Target sequence: MAARKLQQEVEKCFKKVAEGVAEFEAIYEKIEQSNNLSQKEKLEDNLKREIKKLQRMRDQIKTWAASNDIKDKGPLLEHRKLIETVRHTHNDTFIPTPAQQDGPPFGVCVLLPCPLTNTKKK

Starting binder sequence: SIITRFIIRRIRRLIRRLRKLLREYREAGGSRESIRQIIRMIRFLRRFLRMLQSGDEGVDLERIMDRIIQIHIRVRQLRIILIRIQQ

Predicted starting complex, target first:
């Protein structure tokens, strides 16, 4: 009985994650298309709020993943990784580094032959 | 996977934006260097798209996302340059 209720709560959370990612993508697209700085600032605030909602869901997912109450951790880890990917996208696109900087321009990047395989660690 | 589908959507939207930027740069008489950078970025993204669509679970999604983010940042810089040219 309790296990079924917990499973339903997890599935509801996954649905909310999907909705939050869709909202992130919608807001992201509006920011990229806008030419109005005031509108961009409002959209950035909305985007930050959506990221915070996703982070709270990620924290809940981490708690469930550490619990013995859920046997199949795979979907939990997949949704956590999705939220982390969304946050990584936001942090590096919309939170400018104060001195961006000294790295070579993208035009001098060489496509690396090996690195596109999934490395386990290190 | 849900992560792979998310990344594929990001890549497709970015390619579309780069193709529009390329047209705008050509119409505005933008530098050959900027045009080359845009074409190179499109080429990288199409290669990533092929890798993701192959279904290989060994693909390093975090590294692909890092490259996508670098391209987003460069697109912003190129749009600033374009606005100055159009003035």
């Amino acid at each position: 009985m309790a296990a079924r209720k917990l499973q339903q709560e997890v599935e509801k959370c996954f649905k909310k994650v999907a909705e939050g990612v869709a909202e992130f993508e919608a807001i992201y697209e509006k920011i990229e298309q806008s030419n109005n700085l005031s509108q961009k600032e409002k959209l950035e605030d909305n985007l930050k709020r959506e990221i915070k909602k996703l982070q709270r869901m990620r924290d809940q997912i981490k708690t469930w993943a550490a619990s013995n109450d859920i046997k199949d951790k795979g979907p939990l880890l997949e949704h956590r990784k999705l939220i982390e990917t969304v946050r990584h996208t936001h942090n590096d696109t919309f939170i400018p580094t104060p001195a961006q900087q000294d790295g070579p321009p993208f035009g001098v990047c060489v496509l690396l032959p090996c690195p596109l395989t999934n490395t386990k660690k290190k | 996977s849900i992560i792979t589908r998310f990344i594929i959507r990001r890549i497709r939207r970015l390619i579309r934006r780069l193709r529009k930027l390329l047209r705008e740069y050509r119409e505005a008489g933008g530098s050959r260097e900027s045009i080359r950078q845009i074409i190179r970025m499109i080429r990288f993204l199409r290669r990533f798209l092929r890798m993701l669509q192959s279904g290989d679970e060994g693909v390093d999604l975090e590294r692909i996302m890092d490259r996508i983010i670098q391209i987003h940042i460069r697109v912003r810089q190129l749009r600033i340059i374009l606005i100055r040219i159009q003035q």

The target is the general negative regulator of transcription subunit 3 like protein from leotiomyceta, or possibly one domain of it. The site combines a helical surface, where Val21, Tyr28 and Leu82 lie among acidic residues such as Glu25 and Glu29, with a stretch from Phe106 to Asn118 that ends in a loop. The binder, an 87-residue minibinder, initially meets the helical surface through its first and third helices.

Every structure here, and every gain, loss or unchanged result, is a computational estimate rather than a measurement. Each candidate is made from and compared with the reference, the best design so far.

The first candidate, I2Y/R17A, alters helix 1. Binder Ile2 rests against target Glu78, His79 and Leu82, while binder Arg17 forms a salt bridge with target Glu29 and contacts Glu32. After these mutations, the binder is predicted to bind more loosely. No reliable pose emerges; either the bulky ring or the lost charge could be responsible.

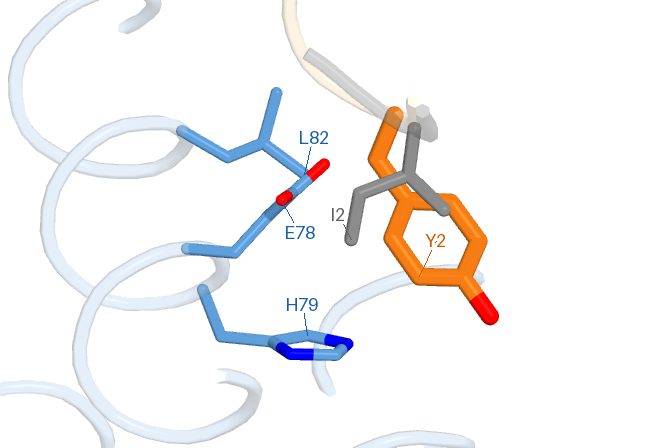
I2Y beside target Glu78, His79 and Leu82, with the old side chain gray, the new one orange and target residues blue. Here and below, any dashes link polar atoms that lie close in one sampled model; the text counts only contacts that most of the models share.

R9M/R40Y replaces binder Arg9, which pairs with target Glu25, and helix 2's Arg40, which grazes target Val108 and Cys109. Predicted affinity turns out much lower, and the binder cannot be placed with confidence. Methionine cannot form the salt bridge, though tyrosine may share the blame.

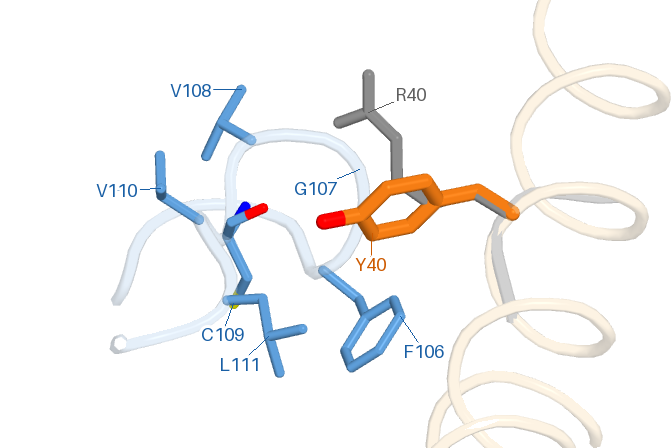
R40Y overlaid on the reference pose, with target residues Phe106 to Leu111.

F6Q exchanges a helix 1 ring that lies against target Val21, Glu25, Leu82, Thr85 and Val86. The computed call: far worse, with no dependable pose. This lone mutation suggests that the largely nonpolar patch needs a hydrophobic anchor, which an amide cannot supply.

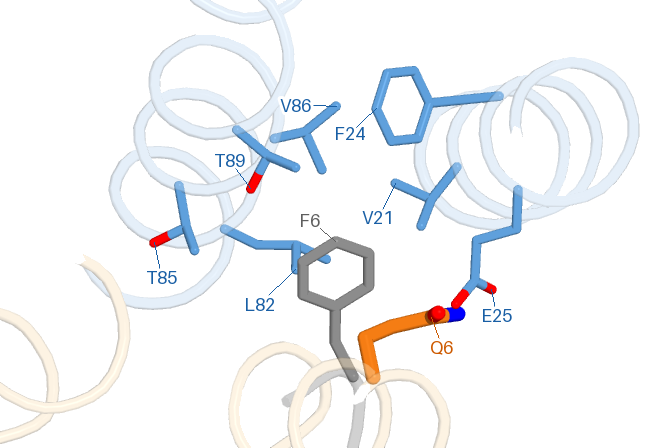
F6Q overlaid on the reference pose, near target Val21, Leu82, Thr85 and Val86.

I2Q/R76Q puts glutamine at the Ile2 site and in place of helix 3's Arg76, which hydrogen-bonds to the backbone of target Thr93. The resulting binder is expected to bind more loosely. Its placement is uncertain, and the effects of lost nonpolar packing and lost charge cannot be separated.

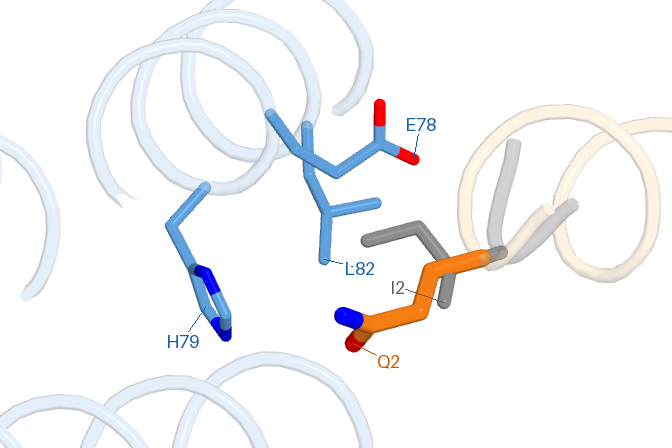
I2Q with target Glu78, His79 and Leu82.

I2L/G58S swaps Ile2 for its isomer and changes Gly58, a binder loop residue with no steady target contact. Modelled affinity turns out higher, and this candidate becomes the reference. Leu2 keeps the same partners, Ser58 brushes target Thr117 and Lys121, and binder Arg63 gains a hydrogen bond to the backbone of target Pro115. Closer engagement of the target loop may help, but neither mutation is tested alone.

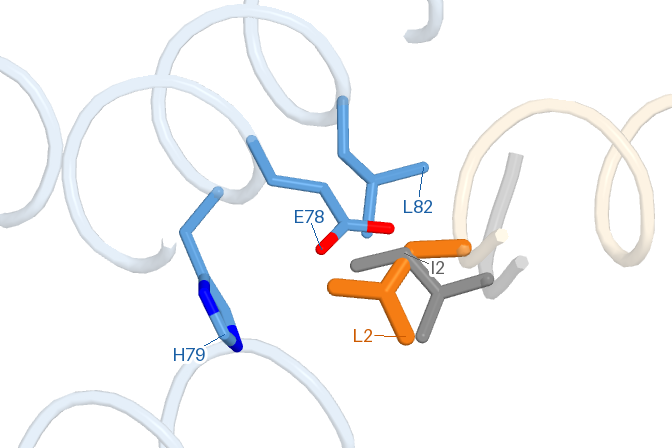
I2L with target Glu78, His79 and Leu82.

Q37D/R74K changes binder residues in helices 2 and 3 that both lean on target Phe106. The predicted call: about the same, so the reference stays. Lys74 keeps the contact while Asp37 loses it, suggesting that the contact from position 37 contributes little.

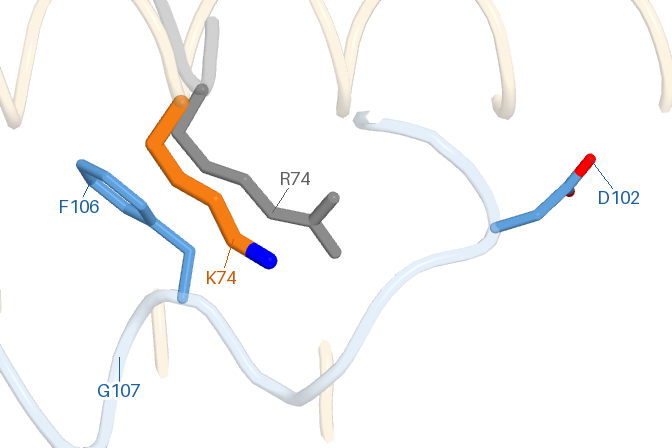
R74K with target Asp102, Phe106 and Gly107.

L2F/R40E replaces binder Leu2, seated against target Glu78, His79 and Leu82, and Arg40, now lightly touching target Leu111. After this pair, the binder is predicted to bind far more loosely. Phe2 keeps a backbone hydrogen bond to Glu78 but packs only on His79, Glu40 has no steady partner, and binder Arg9 and Arg13 stop packing on target Glu25. The ring may fit poorly, although the charge reversal could also matter.

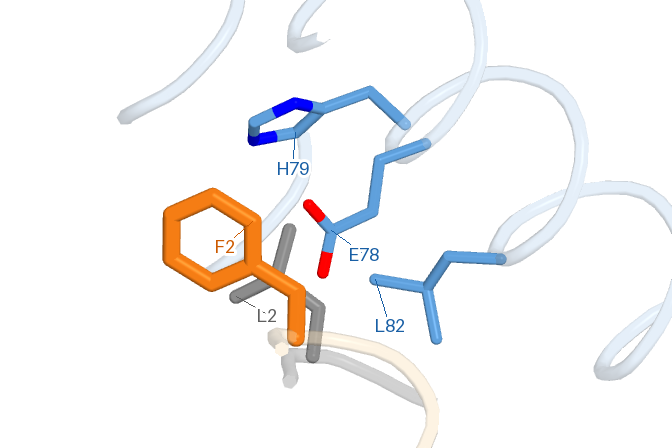
L2F with target Glu78, His79 and Leu82.

H72M/R79K lies in helix 3, where His72 hydrogen-bonds to target Tyr28 and Glu32 and touches Thr93, and Arg79 hydrogen-bonds to target Asn35. Computed affinity turns out higher, and both mutations are kept. Met72 nestles against target Tyr28, Thr89 and Thr93, binder Ile69 also reaches Thr89, and Lys79 only skims Glu32 and Asn35. Nonpolar packing plausibly outweighs the lost hydrogen bonds, though the gain belongs to the pair.

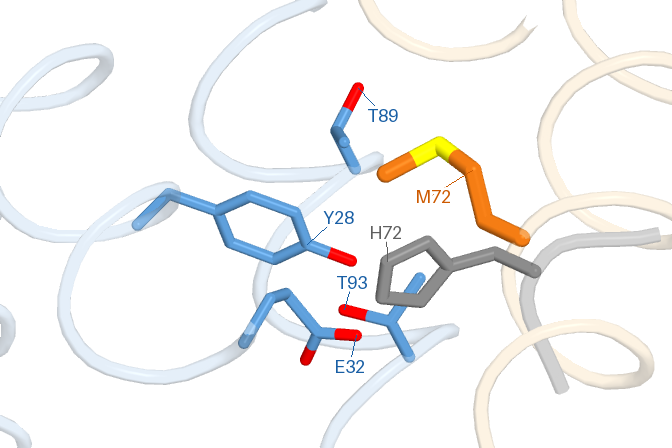
H72M among target Tyr28, Glu32, Thr89 and Thr93.

R10M/R13A removes helix 1 arginines that form salt bridges with target Glu29 and Glu25, respectively. The modelled call: far worse. The binder adopts another pose, with Met10 on target Val17, Ala18 and Val21 and Ala13 scarcely reaching Glu25. The charges probably help hold the helix in register.

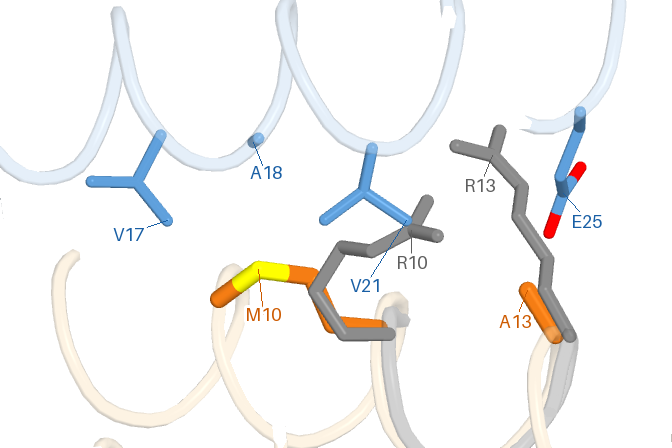
R10M/R13A, with the designs superimposed, near target Val17, Ala18, Val21 and Glu25.

R76Q now comes alone, replacing a binder arginine that pairs with target Glu32 and bonds to the Thr93 backbone. With this mutation, the binder is expected to bind much more loosely. It docks differently, with Gln76 against target Phe24, Leu47 and Ile51. The shorter, neutral side chain apparently cannot maintain the link between Glu32 and Thr93.

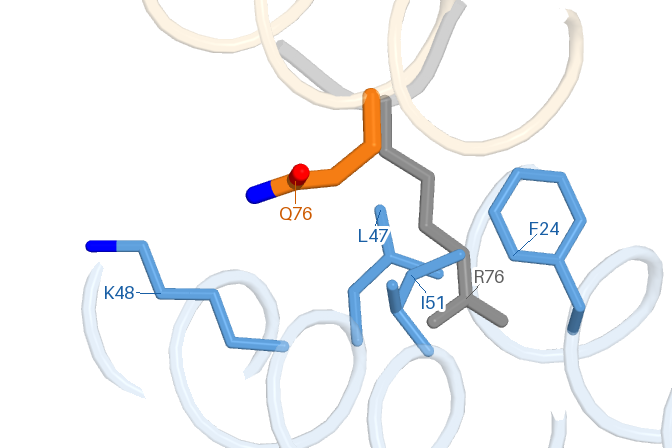
R76Q, with the designs superimposed, near target Phe24, Leu47, Lys48 and Ile51.

I3V/I83Q changes helix 1's Ile3, which contacts target Lys81, and helix 3's Ile83, at the fringe of target Asn35. Predicted affinity turns out higher, making this the reference. Val3 touches both Lys81 and Leu82, Gln83 remains marginal, and binder Lys79 gains a hydrogen bond to the target's Glu32 backbone. Valine may seat more easily, or glutamine may better suit a polar edge.

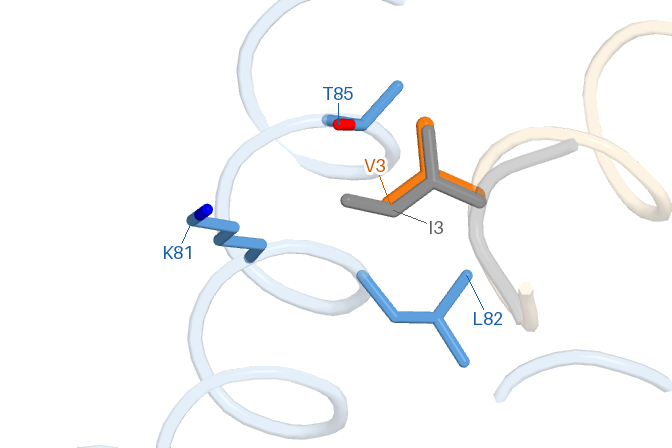
I3V with target Lys81, Leu82 and Thr85.

L2E/F6H alters binder Leu2 and Phe6, which both pack on target Leu82 and its surroundings. The computed call: far worse. In a different pose, Glu2 has no steady contact and His6 lies on target Ala18. Polar replacements presumably give up the hydrophobic anchor, and Glu2 would also face the like charge of target Glu78.

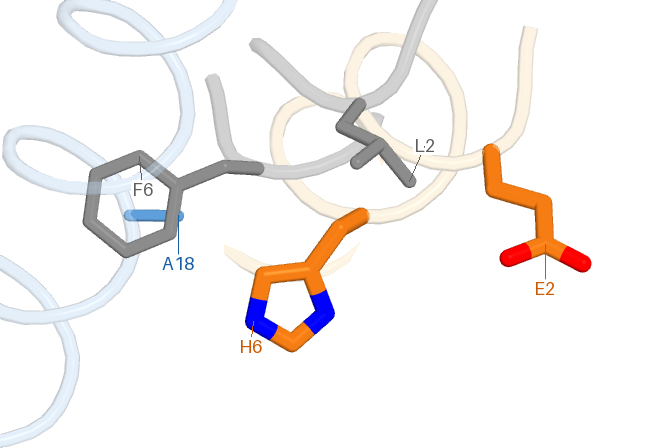
L2E/F6H, with the designs superimposed, and target Ala18.

F48L shrinks a helix 2 residue that makes no steady contact with the target. After F48L, the binder is predicted to bind more tightly, and the mutation joins the reference. Leu48 just reaches target Leu116, while binder Ile64 now packs on Leu116 and binder Asp60 on Thr117; Leu2 loses its backbone bond to target Glu78. The benefit seems indirect, perhaps because removing the ring lets the target loop settle closer.

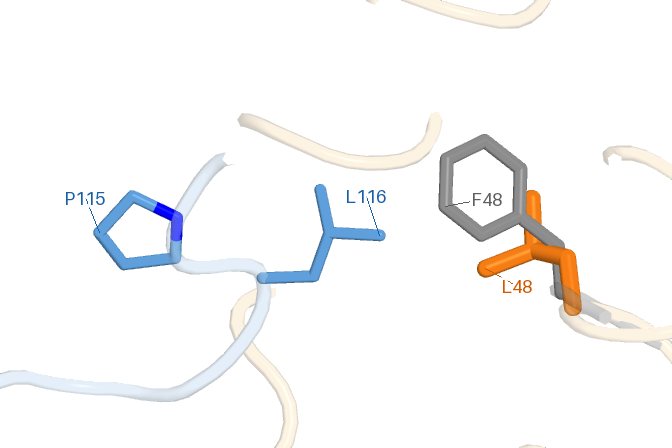
F48L beside target Pro115 and Leu116.

I64L/Q77H changes Ile64, on target Leu116, and Gln77, which has no steady partner, both in helix 3. Modelled affinity turns out lower. Neither new residue holds a target contact, and binder Ser58 loses a backbone hydrogen bond to target Asn118. Isoleucine's branching may suit the loop better, though histidine's part is unresolved.

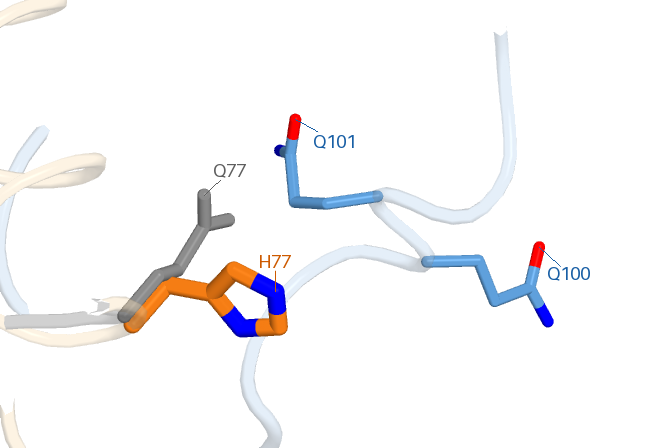
Q77H with target Gln100 and Gln101.

R10M/R74S replaces binder Arg10, now paired with target Glu25 and Glu29, and Arg74, which grazes target Phe106. The predicted call: far worse. The pose shifts, bringing Met10 onto target Thr85 and Ser74 near Gly107 and Val108, while binder Arg13 leaves Glu29 and Met72 leaves Thr89. Both candidates with Met10 move, which implicates the lost charge without isolating it.

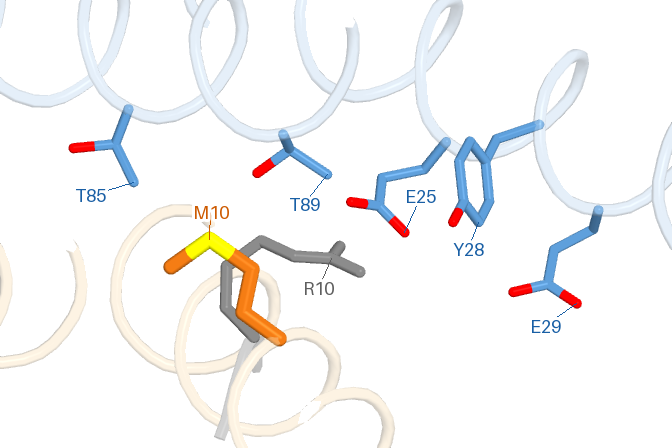
R10M with target Glu25, Tyr28, Glu29, Thr85 and Thr89.

V59I enlarges a binder loop residue that lightly touches target Leu116, Thr117 and Asn118. After this mutation, the binder is expected to bind more loosely. Ile59 no longer reaches Asn118, binder Asp60 stops packing on Thr117, and Met72 loses target Thr89. Even a little extra bulk may disturb the fit between the loops.

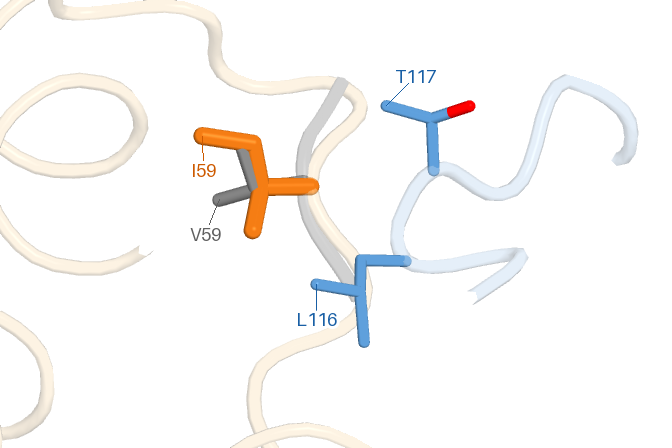
V59I beside target Leu116 and Thr117.

L2F/M65Y introduces rings at Leu2, on target Glu78, His79 and Leu82, and at helix 3's Met65, on target Thr85 and Thr89. Computed affinity turns out much lower. Phe2 loses Glu78, yet Tyr65 keeps both threonines and adds a hydrogen bond to Thr89. These contacts do not explain so large a drop, although Phe2 again accompanies a poor result.

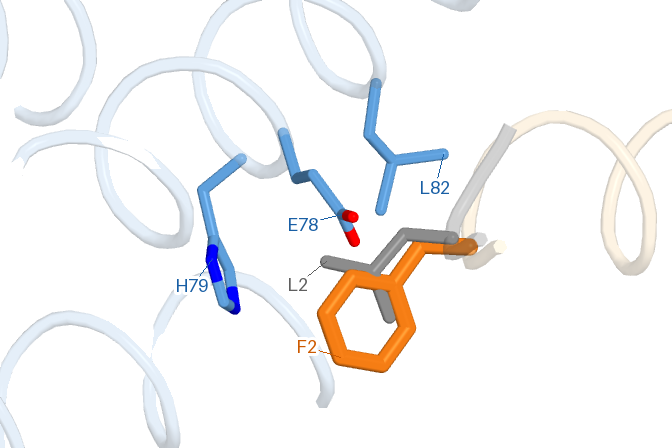
L2F with target Glu78, His79 and Leu82.

L21M/I80R changes residues in helices 1 and 3 that have no steady target contact. The modelled call: essentially no difference, and the reference is retained. Both positions stay clear of the interface, which probably explains their tolerance. Elsewhere, binder Leu2 regains its bond to target Glu78 and Arg40 loses target Leu111.

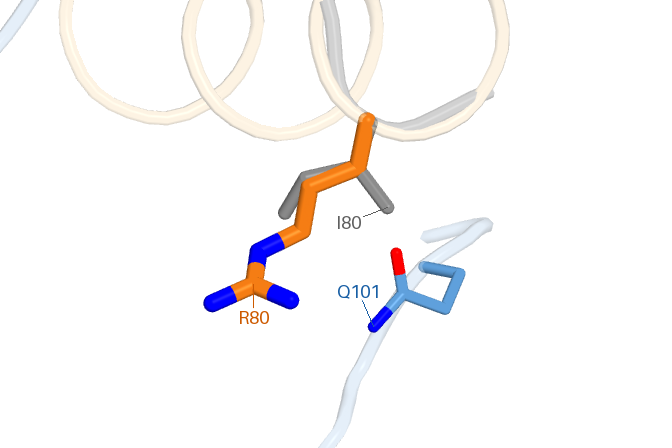
I80R with target Gln101.

V59L/D60T changes the binder loop at Val59, which skims target Leu116 to Asn118, and Asp60, which shares a backbone hydrogen bond with Leu116 and packs on Thr117 and Asn118. After these mutations, the binder is predicted to bind far more loosely, and no trustworthy pose is found. Added bulk at 59 or a branched residue at 60 could distort the backbone pairing.

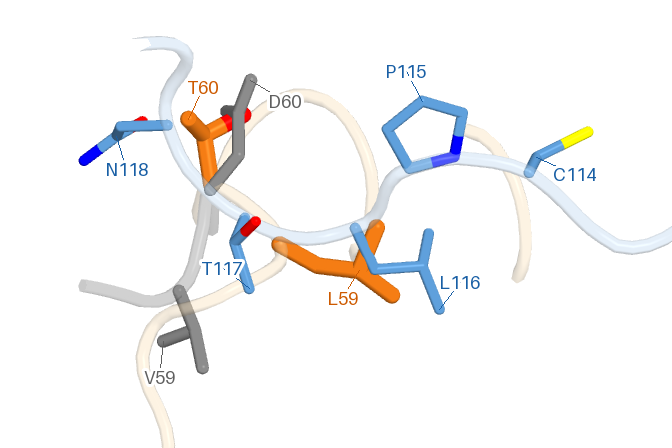
V59L/D60T overlaid on the reference pose, with target Cys114 to Asn118.

The best design overall carries I2L/I3V/F48L/G58S/H72M/R79K/I83Q. It is predicted to bind far better than the start, with a confidently modelled interface.

Final binder sequence: SLVTRFIIRRIRRLIRRLRKLLREYREAGGSRESIRQIIRMIRFLRRLLRMLQSGDESVDLERIMDRIIQIMIRVRQLKIILQRIQQ

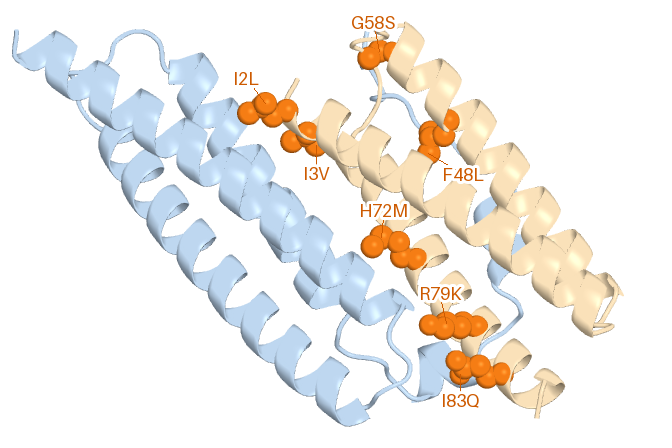
The final complex, with the target pale blue, the binder pale orange and side chains that differ from the start as orange spheres.

The predictions favor a binder that covers the target's Leu82 patch with Phe6 and the aliphatic Leu2 and Val3. Next to this anchor, they favor arginines at binder positions 9, 10, 13 and 17 facing target Glu25 and Glu29, and Arg76 linking target Glu32 and Thr93. Binder Met65, Ile69 and Met72 supply nonpolar packing around target Thr89. At the target loop, the preferred arrangement sets binder Leu48 and Ile64 by Leu116, with Ser58 and Asp60 pairing backbone to backbone with the target and a compact Val59 between them.

The predictions argue against polar residues at binder position 6, aromatic or polar ones at 2, neutralizing the interface arginines and adding bulk at 59. Single mutations support the preferences at 6, 48, 59 and 76; the others rest on paired changes or modelled contacts and are less certain.